# Design review: a minibinder for a phage gp6-like head-tail connector protein

The target was a phage gp6-like head-tail connector protein from the TACK group of archaea.

Target sequence: MGNYVSVEEVKSHSKITYEDLGYATEAEYDSFLNGLTVQVEAIVDDYCGVPSGFFKAGGLTFTELCDYDEEFIALSHYPILEVLSVAVNTASYGEAEVWVTLDSTDYILYPDEGLIKLVGGEKPTIKEKSVKATYKAGYVAVPEAIKFACIQLCSNYLHAVLQRKVSPLVRIDEFAVKLVIPEVFTPELKEMLLPYTRQGVSVG

The starting design, a helical 76-residue minibinder: NPFIERIIRFFNKHLDRKSVEDLVYIVRVMMRRYRKQNGIDSPEEEYRLYADIIEALREQGLDDFADIVILAYDRQ

The two are predicted to dock like this:
Amino acid sequence: MGNYVSVEEVKSHSKITYEDLGYATEAEYDSFLNGLTVQVEAIVDDYCGVPSGFFKAGGLTFTELCDYDEEFIALSHYPILEVLSVAVNTASYGEAEVWVTLDSTDYILYPDEGLIKLVGGEKPTIKEKSVKATYKAGYVAVPEAIKFACIQLCSNYLHAVLQRKVSPLVRIDEFAVKLVIPEVFTPELKEMLLPYTRQGVSVG
Amino acid sequence: NPFIERIIRFFNKHLDRKSVEDLVYIVRVMMRRYRKQNGIDSPEEEYRLYADIIEALREQGLDDFADIVILAYDRQ
Repeated sequence: MGNYVSVEEVKSHSKITYEDLGYATEAEYDSFLNGLTVQVEAIVDDYCGVPSGFFKAGGLTFTELCDYDEEFIALSHYPILEVLSVAVNTASYGEAEVWVTLDSTDYILYPDEGLIKLVGGEKPTIKEKSVKATYKAGYVAVPEAIKFACIQLCSNYLHAVLQRKVSPLVRIDEFAVKLVIPEVFTPELKEMLLPYTRQGVSVG
Repeated sequence: NPFIERIIRFFNKHLDRKSVEDLVYIVRVMMRRYRKQNGIDSPEEEYRLYADIIEALREQGLDDFADIVILAYDRQ
């Protein structure tokens, strides 16, 4: 079962029934669509350059060791929904680590930018891997653009199956989806996904 | 470019609310994160990255933003 879209949403949008594809039962079609949604969501996650399931409602929890450069900590994942804890290593270079948990008033959050500014409390004494952050990042609700992209790709795959380019009984994986949909991300989809695409992703 | 779009959104949100010094600093932090994540290590690649961003901002008429990105590069 996918995290972003339901089987029912795919059925409603595509208007393709289990009978159209030659399934004996709705349950067999649902099983197929569950596999399809999982694979399509993985393709969208990969395209956007995000961890698996990043767009699910409520986001994901991350823990990471961050470098400290002057006043800011750059987190790997954003937007940030909630900071659960921030700790800093106050040990001098060459000494055993001493982690001090900061109070929430000791830092300022820049959620959209994925940054934490240290404004009070203990400061790191070294730059590298001297801040430990645990935080939630992602979205409160699955973004509509992500839902639409997933639904559209599922519908495109179902259309290709209907045209008998792929057997509906073949096991679905990411390669099968990419082989069946010649231009997985059209220019229109790429534009819609642009706000959700992370750095370093080649849009091809 | 997704990173250029993120830079534009940052400036639209903060340009009139933060000092030039703060904007320059935050841009440098965002650029450093981007370079680390994309393996952009050489000075030539870094210069080209900044130049490409500055050009894109100016093509969109965002000269104020481009000026701040120039300062971010110069203060490294």

The site on the target combined aromatic side chains (Phe72, Tyr78, Tyr110) with acidic ones (Asp69, Glu70, Asp112, Glu113) and extended to the C-terminal stretch from Leu194 onward. All structures were computed, so every effect on binding described here is a prediction rather than a measurement.

Each variant was built on and compared with the best design so far, called the template. Below, residues belong to the binder unless marked as the target's.

## 1. p.Lys13Glu

Lys13, in helix 1, formed a salt bridge with target Asp112. Reversing its charge was predicted to be deleterious, and the template was retained. Glu13 lay close to target Asp112 and Glu113, where repulsion between carboxylates was the likely cost.

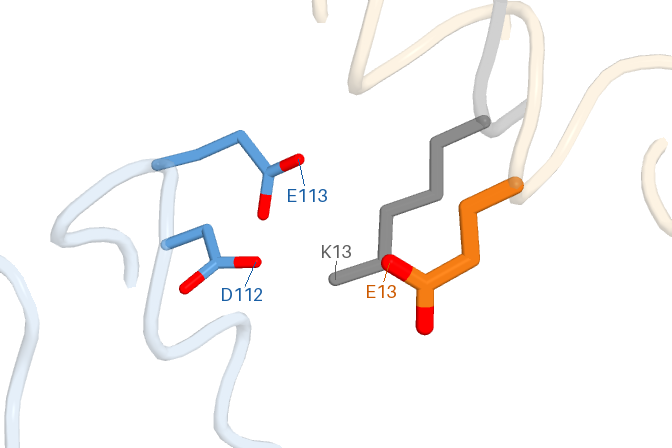
p.Lys13Glu beside target Asp112 and Glu113, with the old side chain in gray, the new one in orange and target residues in blue. Each close-up shows one of several predicted models, with close polar atoms joined by dashes; a bond that most other predictions lack is treated as absent in the text.

## 2. p.Ile26Lys

Ile26, in helix 2, rested against target Phe72 and Tyr110. Lysine here was predicted to be strongly deleterious and was discarded. The binder could no longer be placed reliably, probably because this aromatic patch suited a hydrophobic side chain better than a partly buried charge.

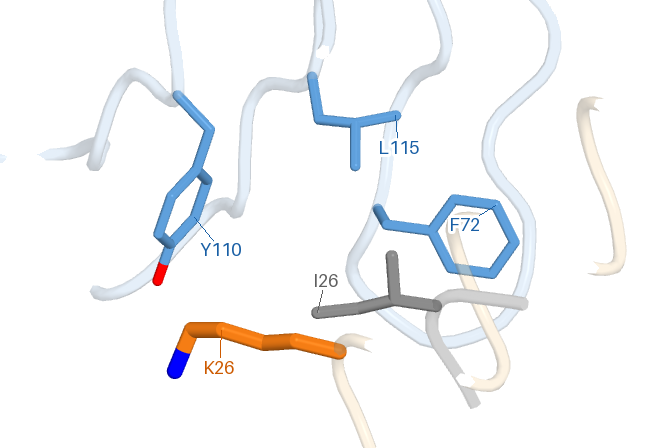
p.Ile26Lys with target Phe72, Tyr110 and Leu115.

## 3. p.Lys18Asn

Lys18, in the loop after helix 1, lay against target Tyr110 and hydrogen-bonded to it. The substitution was predicted to be strongly beneficial, and the variant became the template.

Asn18 kept the same interactions, but the binder shifted. Asp22 gained contact with target Phe72 and a salt bridge with target Lys117. Meanwhile, Pro2 left target Thr197, and Arg6 lost its contact with target Tyr78 and its hydrogen bond to the target Asp112 backbone. The shorter side chain may have let helix 2 settle into a better position.

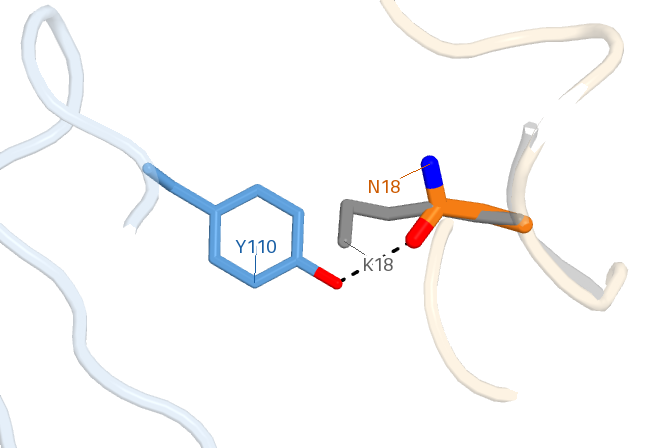
p.Lys18Asn with target Tyr110, the old binder superimposed on the new pose.

## 4. p.Arg33Gln

From helix 2, Arg33 hydrogen-bonded to the target backbone at Leu75 and Glu113 and leaned on target Tyr78. Glutamine was predicted to be strongly deleterious, so arginine stayed. Gln33 only grazed target Ala74, Leu75, Tyr78 and Glu113, although Arg6 regained contact with that tyrosine. Glutamine probably lacked the reach to replace the guanidinium group's hydrogen bonds.

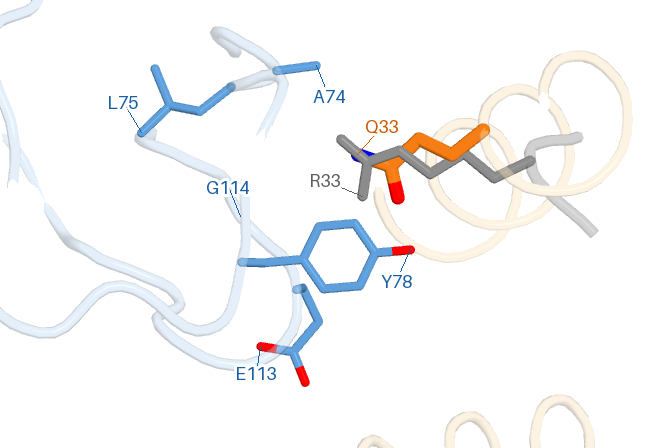
p.Arg33Gln with target Ala74, Leu75, Tyr78, Glu113 and Gly114.

## 5. p.Phe10His/p.Arg33Glu

This variant replaced both Phe10, which lay against target Glu113 from helix 1, and Arg33, with its bonds to the target backbone. Together the substitutions were predicted to be strongly deleterious, and neither was kept. No dependable binding arrangement emerged. Glutamate would be a poor partner for backbone carbonyls, but its effect could not be separated from that of His10.

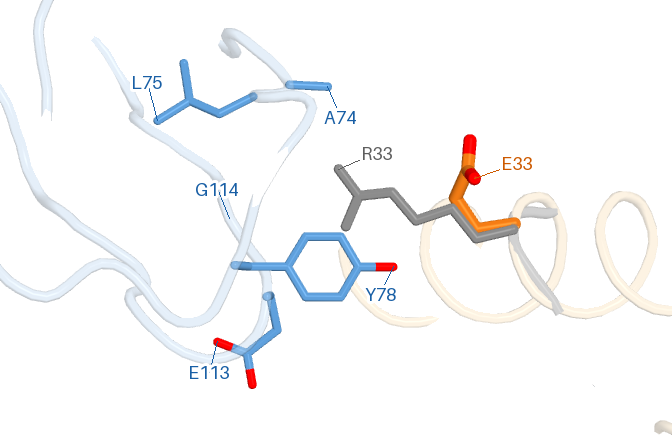
p.Arg33Glu with target Ala74, Leu75, Tyr78, Glu113 and Gly114, the variant superimposed on the earlier pose.

## 6. p.Arg33Leu

Leucine alone took the place of Arg33, between the target backbone and target Tyr78. The change was predicted to be strongly deleterious and was dropped. The binder's position became uncertain. Leucine's side chain cannot donate hydrogen bonds, which suggested that hydrophobic bulk was not enough here.

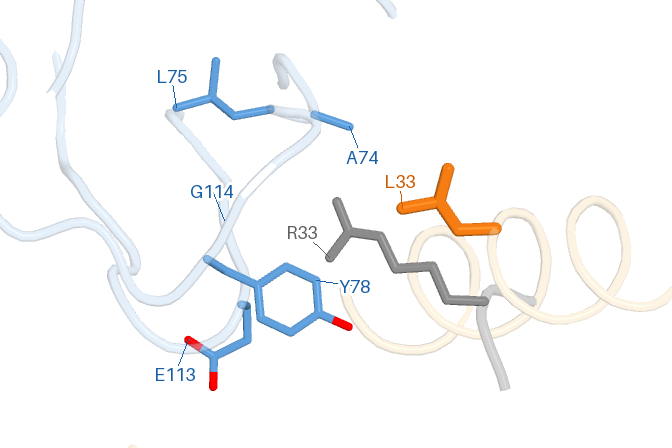
p.Arg33Leu with target Ala74, Leu75, Tyr78, Glu113 and Gly114.

## 7. p.Gln37Asp

Gln37, late in helix 2, touched target Gln199. Aspartate was predicted to be neutral, leaving the template unchanged. Asp37 touched the same residue, so this contact appeared to tolerate a negative charge.

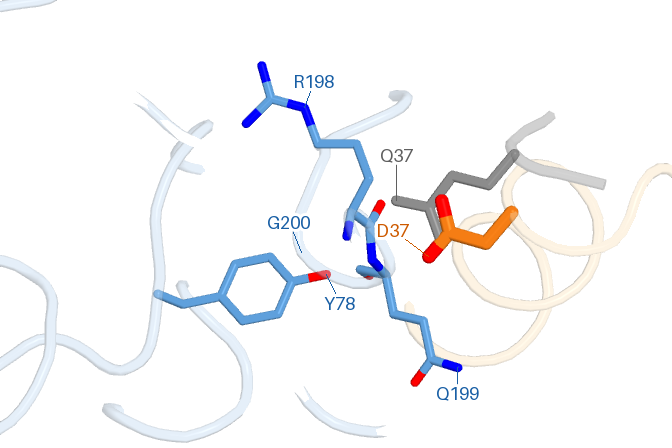
p.Gln37Asp with target Tyr78, Arg198, Gln199 and Gly200.

## 8. p.Phe65Tyr

Phe65, in helix 4, had no consistent contact with the target. Adding a hydroxyl to its ring was predicted to be neutral and was not adopted. Tyr65 also stayed out of the interface, which probably explained the result.

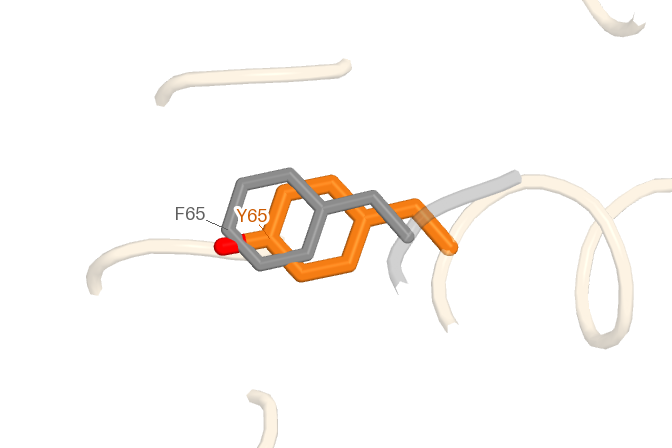
p.Phe65Tyr, with no target residue near enough to be drawn.

## 9. p.Asp22Ser

Asp22, in helix 2, contacted target Phe72 and Lys117, forming a salt bridge with the latter. Serine was predicted to be strongly deleterious, and aspartate remained. Ser22 made no lasting contact, while Arg6 recovered its hydrogen bond to the target Asp112 backbone. Losing both charge pairing and packing was the likely cause, consistent with Asp22 having contributed to the gain in variant 3.

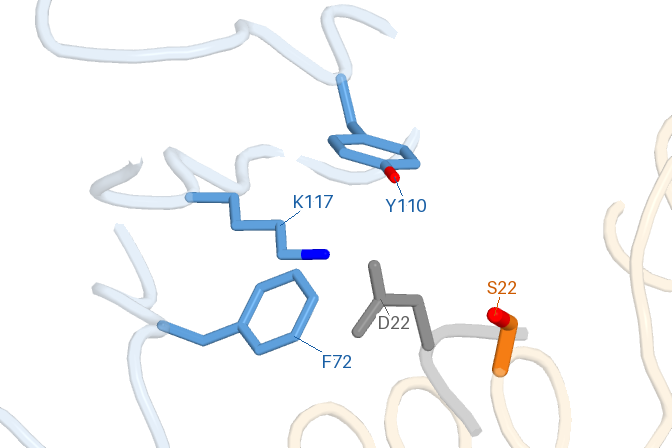
p.Asp22Ser with target Phe72, Tyr110 and Lys117.

## 10. p.Gln37Ala

Gln37, against target Gln199, was shortened to alanine. This was predicted to be beneficial, and the variant became the template. Ala37 contacted target Arg198, and neighboring Asn38 now met target Gln199 and hydrogen-bonded to its backbone. A methyl group may have allowed a closer approach than either glutamine or aspartate, and alanine also tends to favor helices.

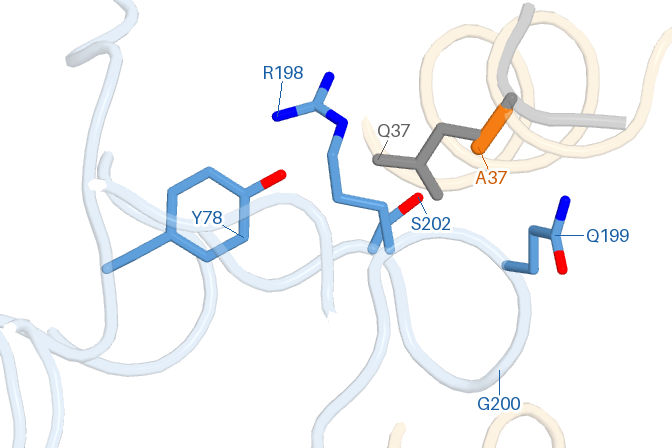
p.Gln37Ala with target Tyr78, Arg198, Gln199, Gly200 and Ser202.

## 11. p.Arg33Leu

In the Ala37 template, Arg33 still engaged target Tyr78 and the target backbone at Leu75 and Glu113. Leucine was again predicted to be strongly deleterious and was rejected. The model gave no trustworthy placement, suggesting that the new contacts nearby could not compensate for losing arginine.

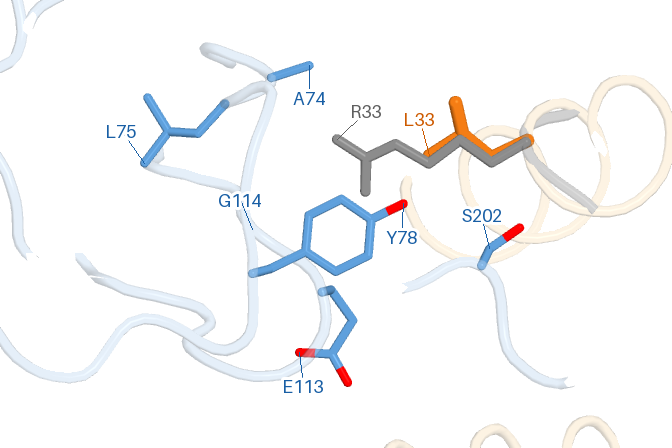
p.Arg33Leu with target Ala74, Leu75, Tyr78, Glu113, Gly114 and Ser202, the variant superimposed on the earlier pose.

## 12. p.Phe10Ile

Phe10 sat against target Glu113. Exchanging it for isoleucine was predicted to be deleterious, so the ring stayed. Ile10 still touched target Glu113, which gained a salt bridge with Lys13 and a hydrogen bond with His14. However, Ile26 and Met30 lost contact with that glutamate, and Ile26 also left target Phe72. The smaller, branched side chain may have disturbed helix 2 packing by more than the new polar contacts could repay.

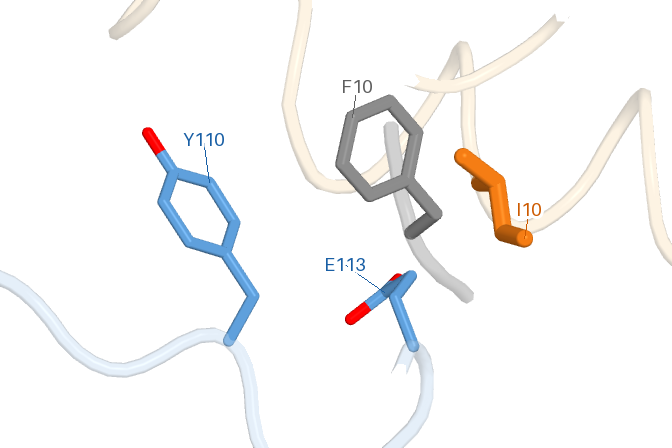
p.Phe10Ile with target Tyr110 and Glu113.

## 13. p.Tyr34Ala/p.Glu59Ala

Tyr34, in helix 2, brushed target Gln199 and Gly200, while Glu59, in helix 3, had no regular partner on the target. The pair of substitutions was predicted to be neutral and was not carried forward. Ala34 skimmed target Val201, Ala59 stayed unengaged, and Asn38 lost its packing against target Gln199. Neither original side chain appeared essential.

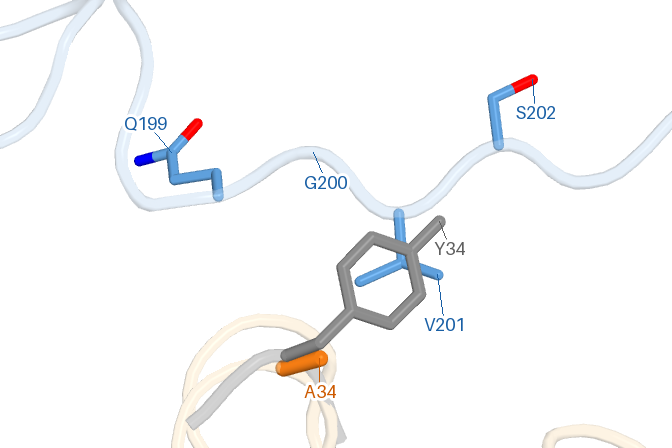
p.Tyr34Ala with target Gln199, Gly200, Val201 and Ser202.

## 14. p.Lys13Met

In this template, Lys13 no longer held a stable contact with the target. Methionine was predicted to be neutral, and lysine was retained. Met13 found no partner either. Although the templates differed, this suggested that variant 1 suffered more from adding a negative charge than from removing a positive one.

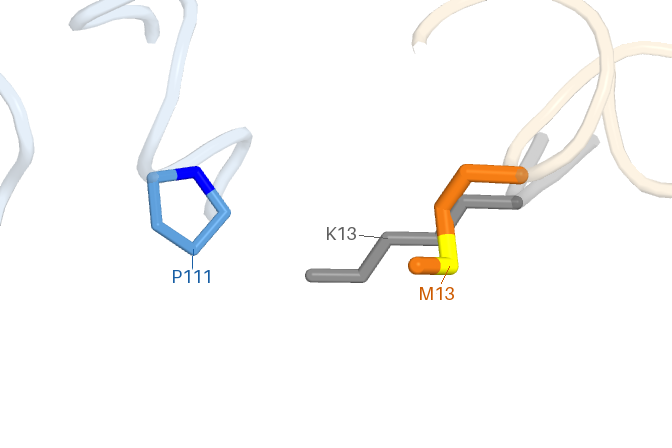
p.Lys13Met with target Pro111.

## 15. p.Phe11Leu/p.His14Tyr

Within helix 1, Phe11 made no sustained target contact, and His14 lay against target Tyr110. The combination was predicted to be beneficial, and both substitutions entered the template. Leu11 remained off the interface, while Tyr14 kept the contact with target Tyr110. Its larger ring may have improved aromatic packing, or Leu11 may have helped the binder's own fold, but neither was tested alone.

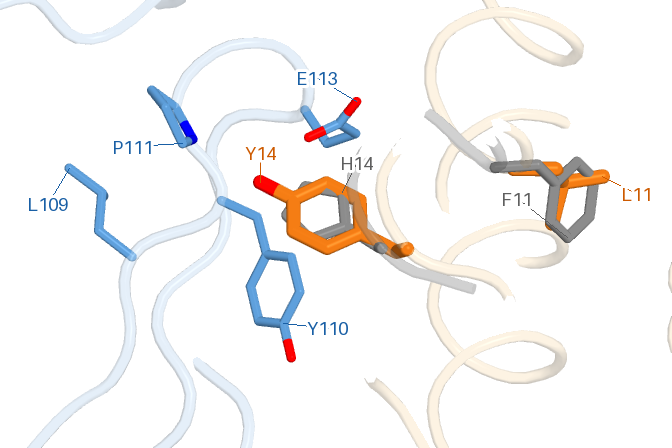
p.Phe11Leu/p.His14Tyr with target Leu109, Tyr110, Pro111 and Glu113.

## 16. p.Asn18Trp/p.Val29Thr

Loop residue Asn18 hydrogen-bonded to target Tyr110, and Val29, in helix 2, touched target Leu115. Replacing both was predicted to be strongly deleterious, and the template stood. Trp18 rested on target Ile108 and Tyr110 without the hydrogen bond, while Thr29 still met target Leu115. The cost could have come from the bulkier loop and its lost bond, from a hydroxyl in a hydrophobic contact, or from both.

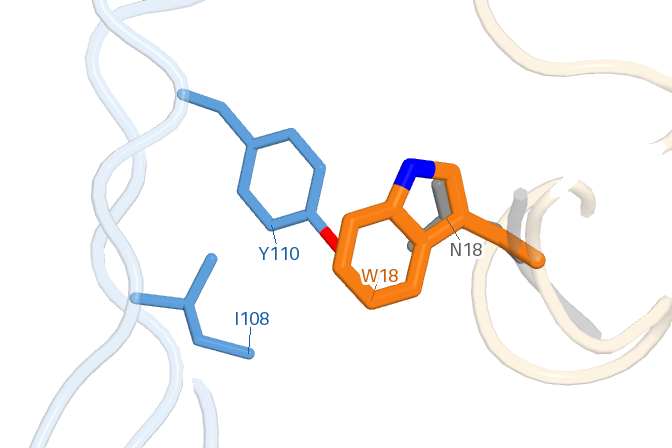
p.Asn18Trp with target Ile108 and Tyr110.

## 17. p.Arg33Gln

Arg33 now hydrogen-bonded to the target backbone at Leu75, Glu113 and Gly114, alongside target Tyr78. As before, glutamine was predicted to be strongly deleterious and was not kept. Gln33 made only glancing contact with target Tyr78, and Ala37 parted from target Arg198. Arg6 reached target Tyr78 and Lys13 formed a salt bridge with target Asp112, but these apparently could not replace the backbone bonds.

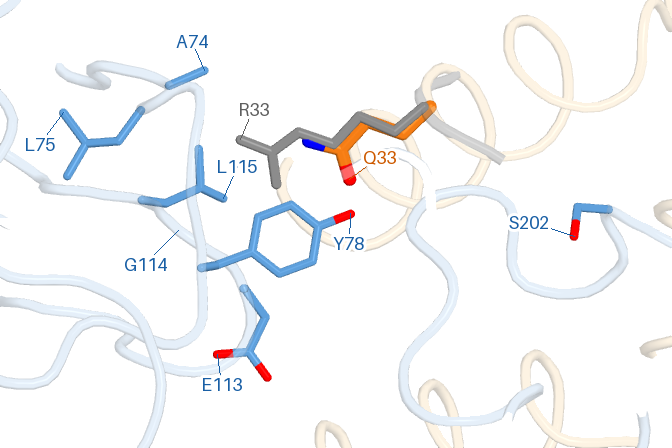
p.Arg33Gln with target Ala74, Leu75, Tyr78, Glu113, Gly114, Leu115 and Ser202.

## 18. p.Pro2Met

Pro2, at the start of helix 1, contacted target Leu194 and Pro195. The substitution was predicted to be neutral, so proline stayed. Met2 touched only target Pro195, while Met30 lost target Glu113 and Ala37 lost target Arg198. The contacts did not explain why these losses had no clear cost.

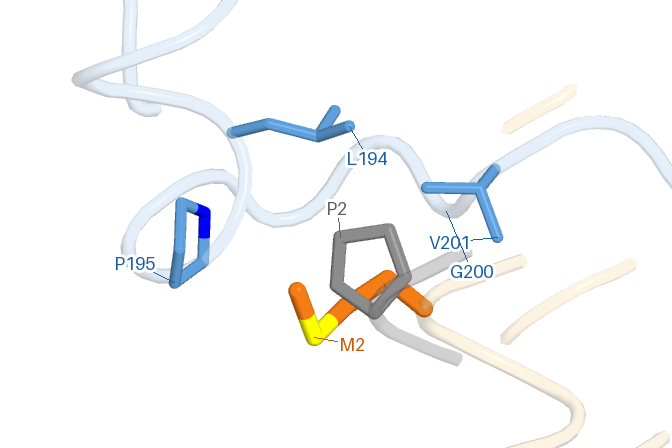
p.Pro2Met with target Leu194, Pro195, Gly200 and Val201.

## Final design

The best design was variant 15, carrying p.Phe11Leu/p.His14Tyr/p.Lys18Asn/p.Gln37Ala. Relative to the start, this set was predicted to be strongly beneficial, and the interface was modeled with confidence.

Final sequence: NPFIERIIRFLNKYLDRNSVEDLVYIVRVMMRRYRKANGIDSPEEEYRLYADIIEALREQGLDDFADIVILAYDRQ

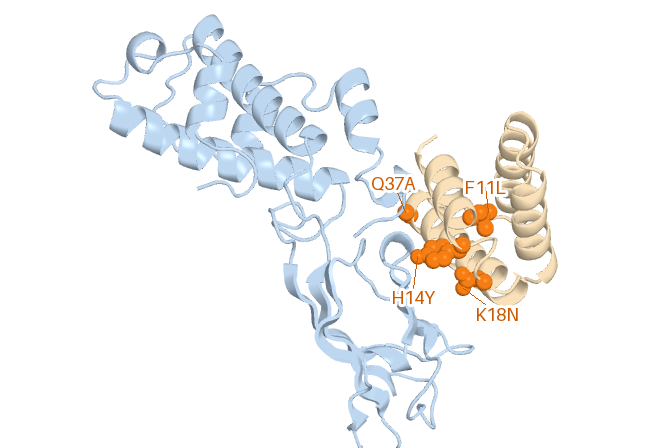
The final complex, with the target in pale blue, the binder in pale orange and side chains that differ from the start as orange spheres.

## What this target wants from a binder

The predictions favored an interface centered on helix 2. Arg33 supplied a long hydrogen-bond donor for the target backbone at Leu75, Glu113 and Gly114. Asp22 supplied a negative charge for target Lys117, and Ile26 a hydrophobic surface for target Phe72 and Tyr110. Tyr25, Val29 and Met30 also lined the interface but were never varied alone.

Around this core, the predictions favored a compact polar Asn18 beside target Tyr110, an aromatic Phe10 against target Glu113, and a small Ala37 near target Arg198. Leu11 and Tyr14 were favored as a pair. The substitutions tried at positions 2, 34, 59 and 65 made little predicted difference.

The predictions argued against shortening Arg33, removing the carboxylate of Asp22, putting lysine at position 26, trading the Phe10 ring for isoleucine, or placing an acid at position 13 beside target Asp112 and Glu113.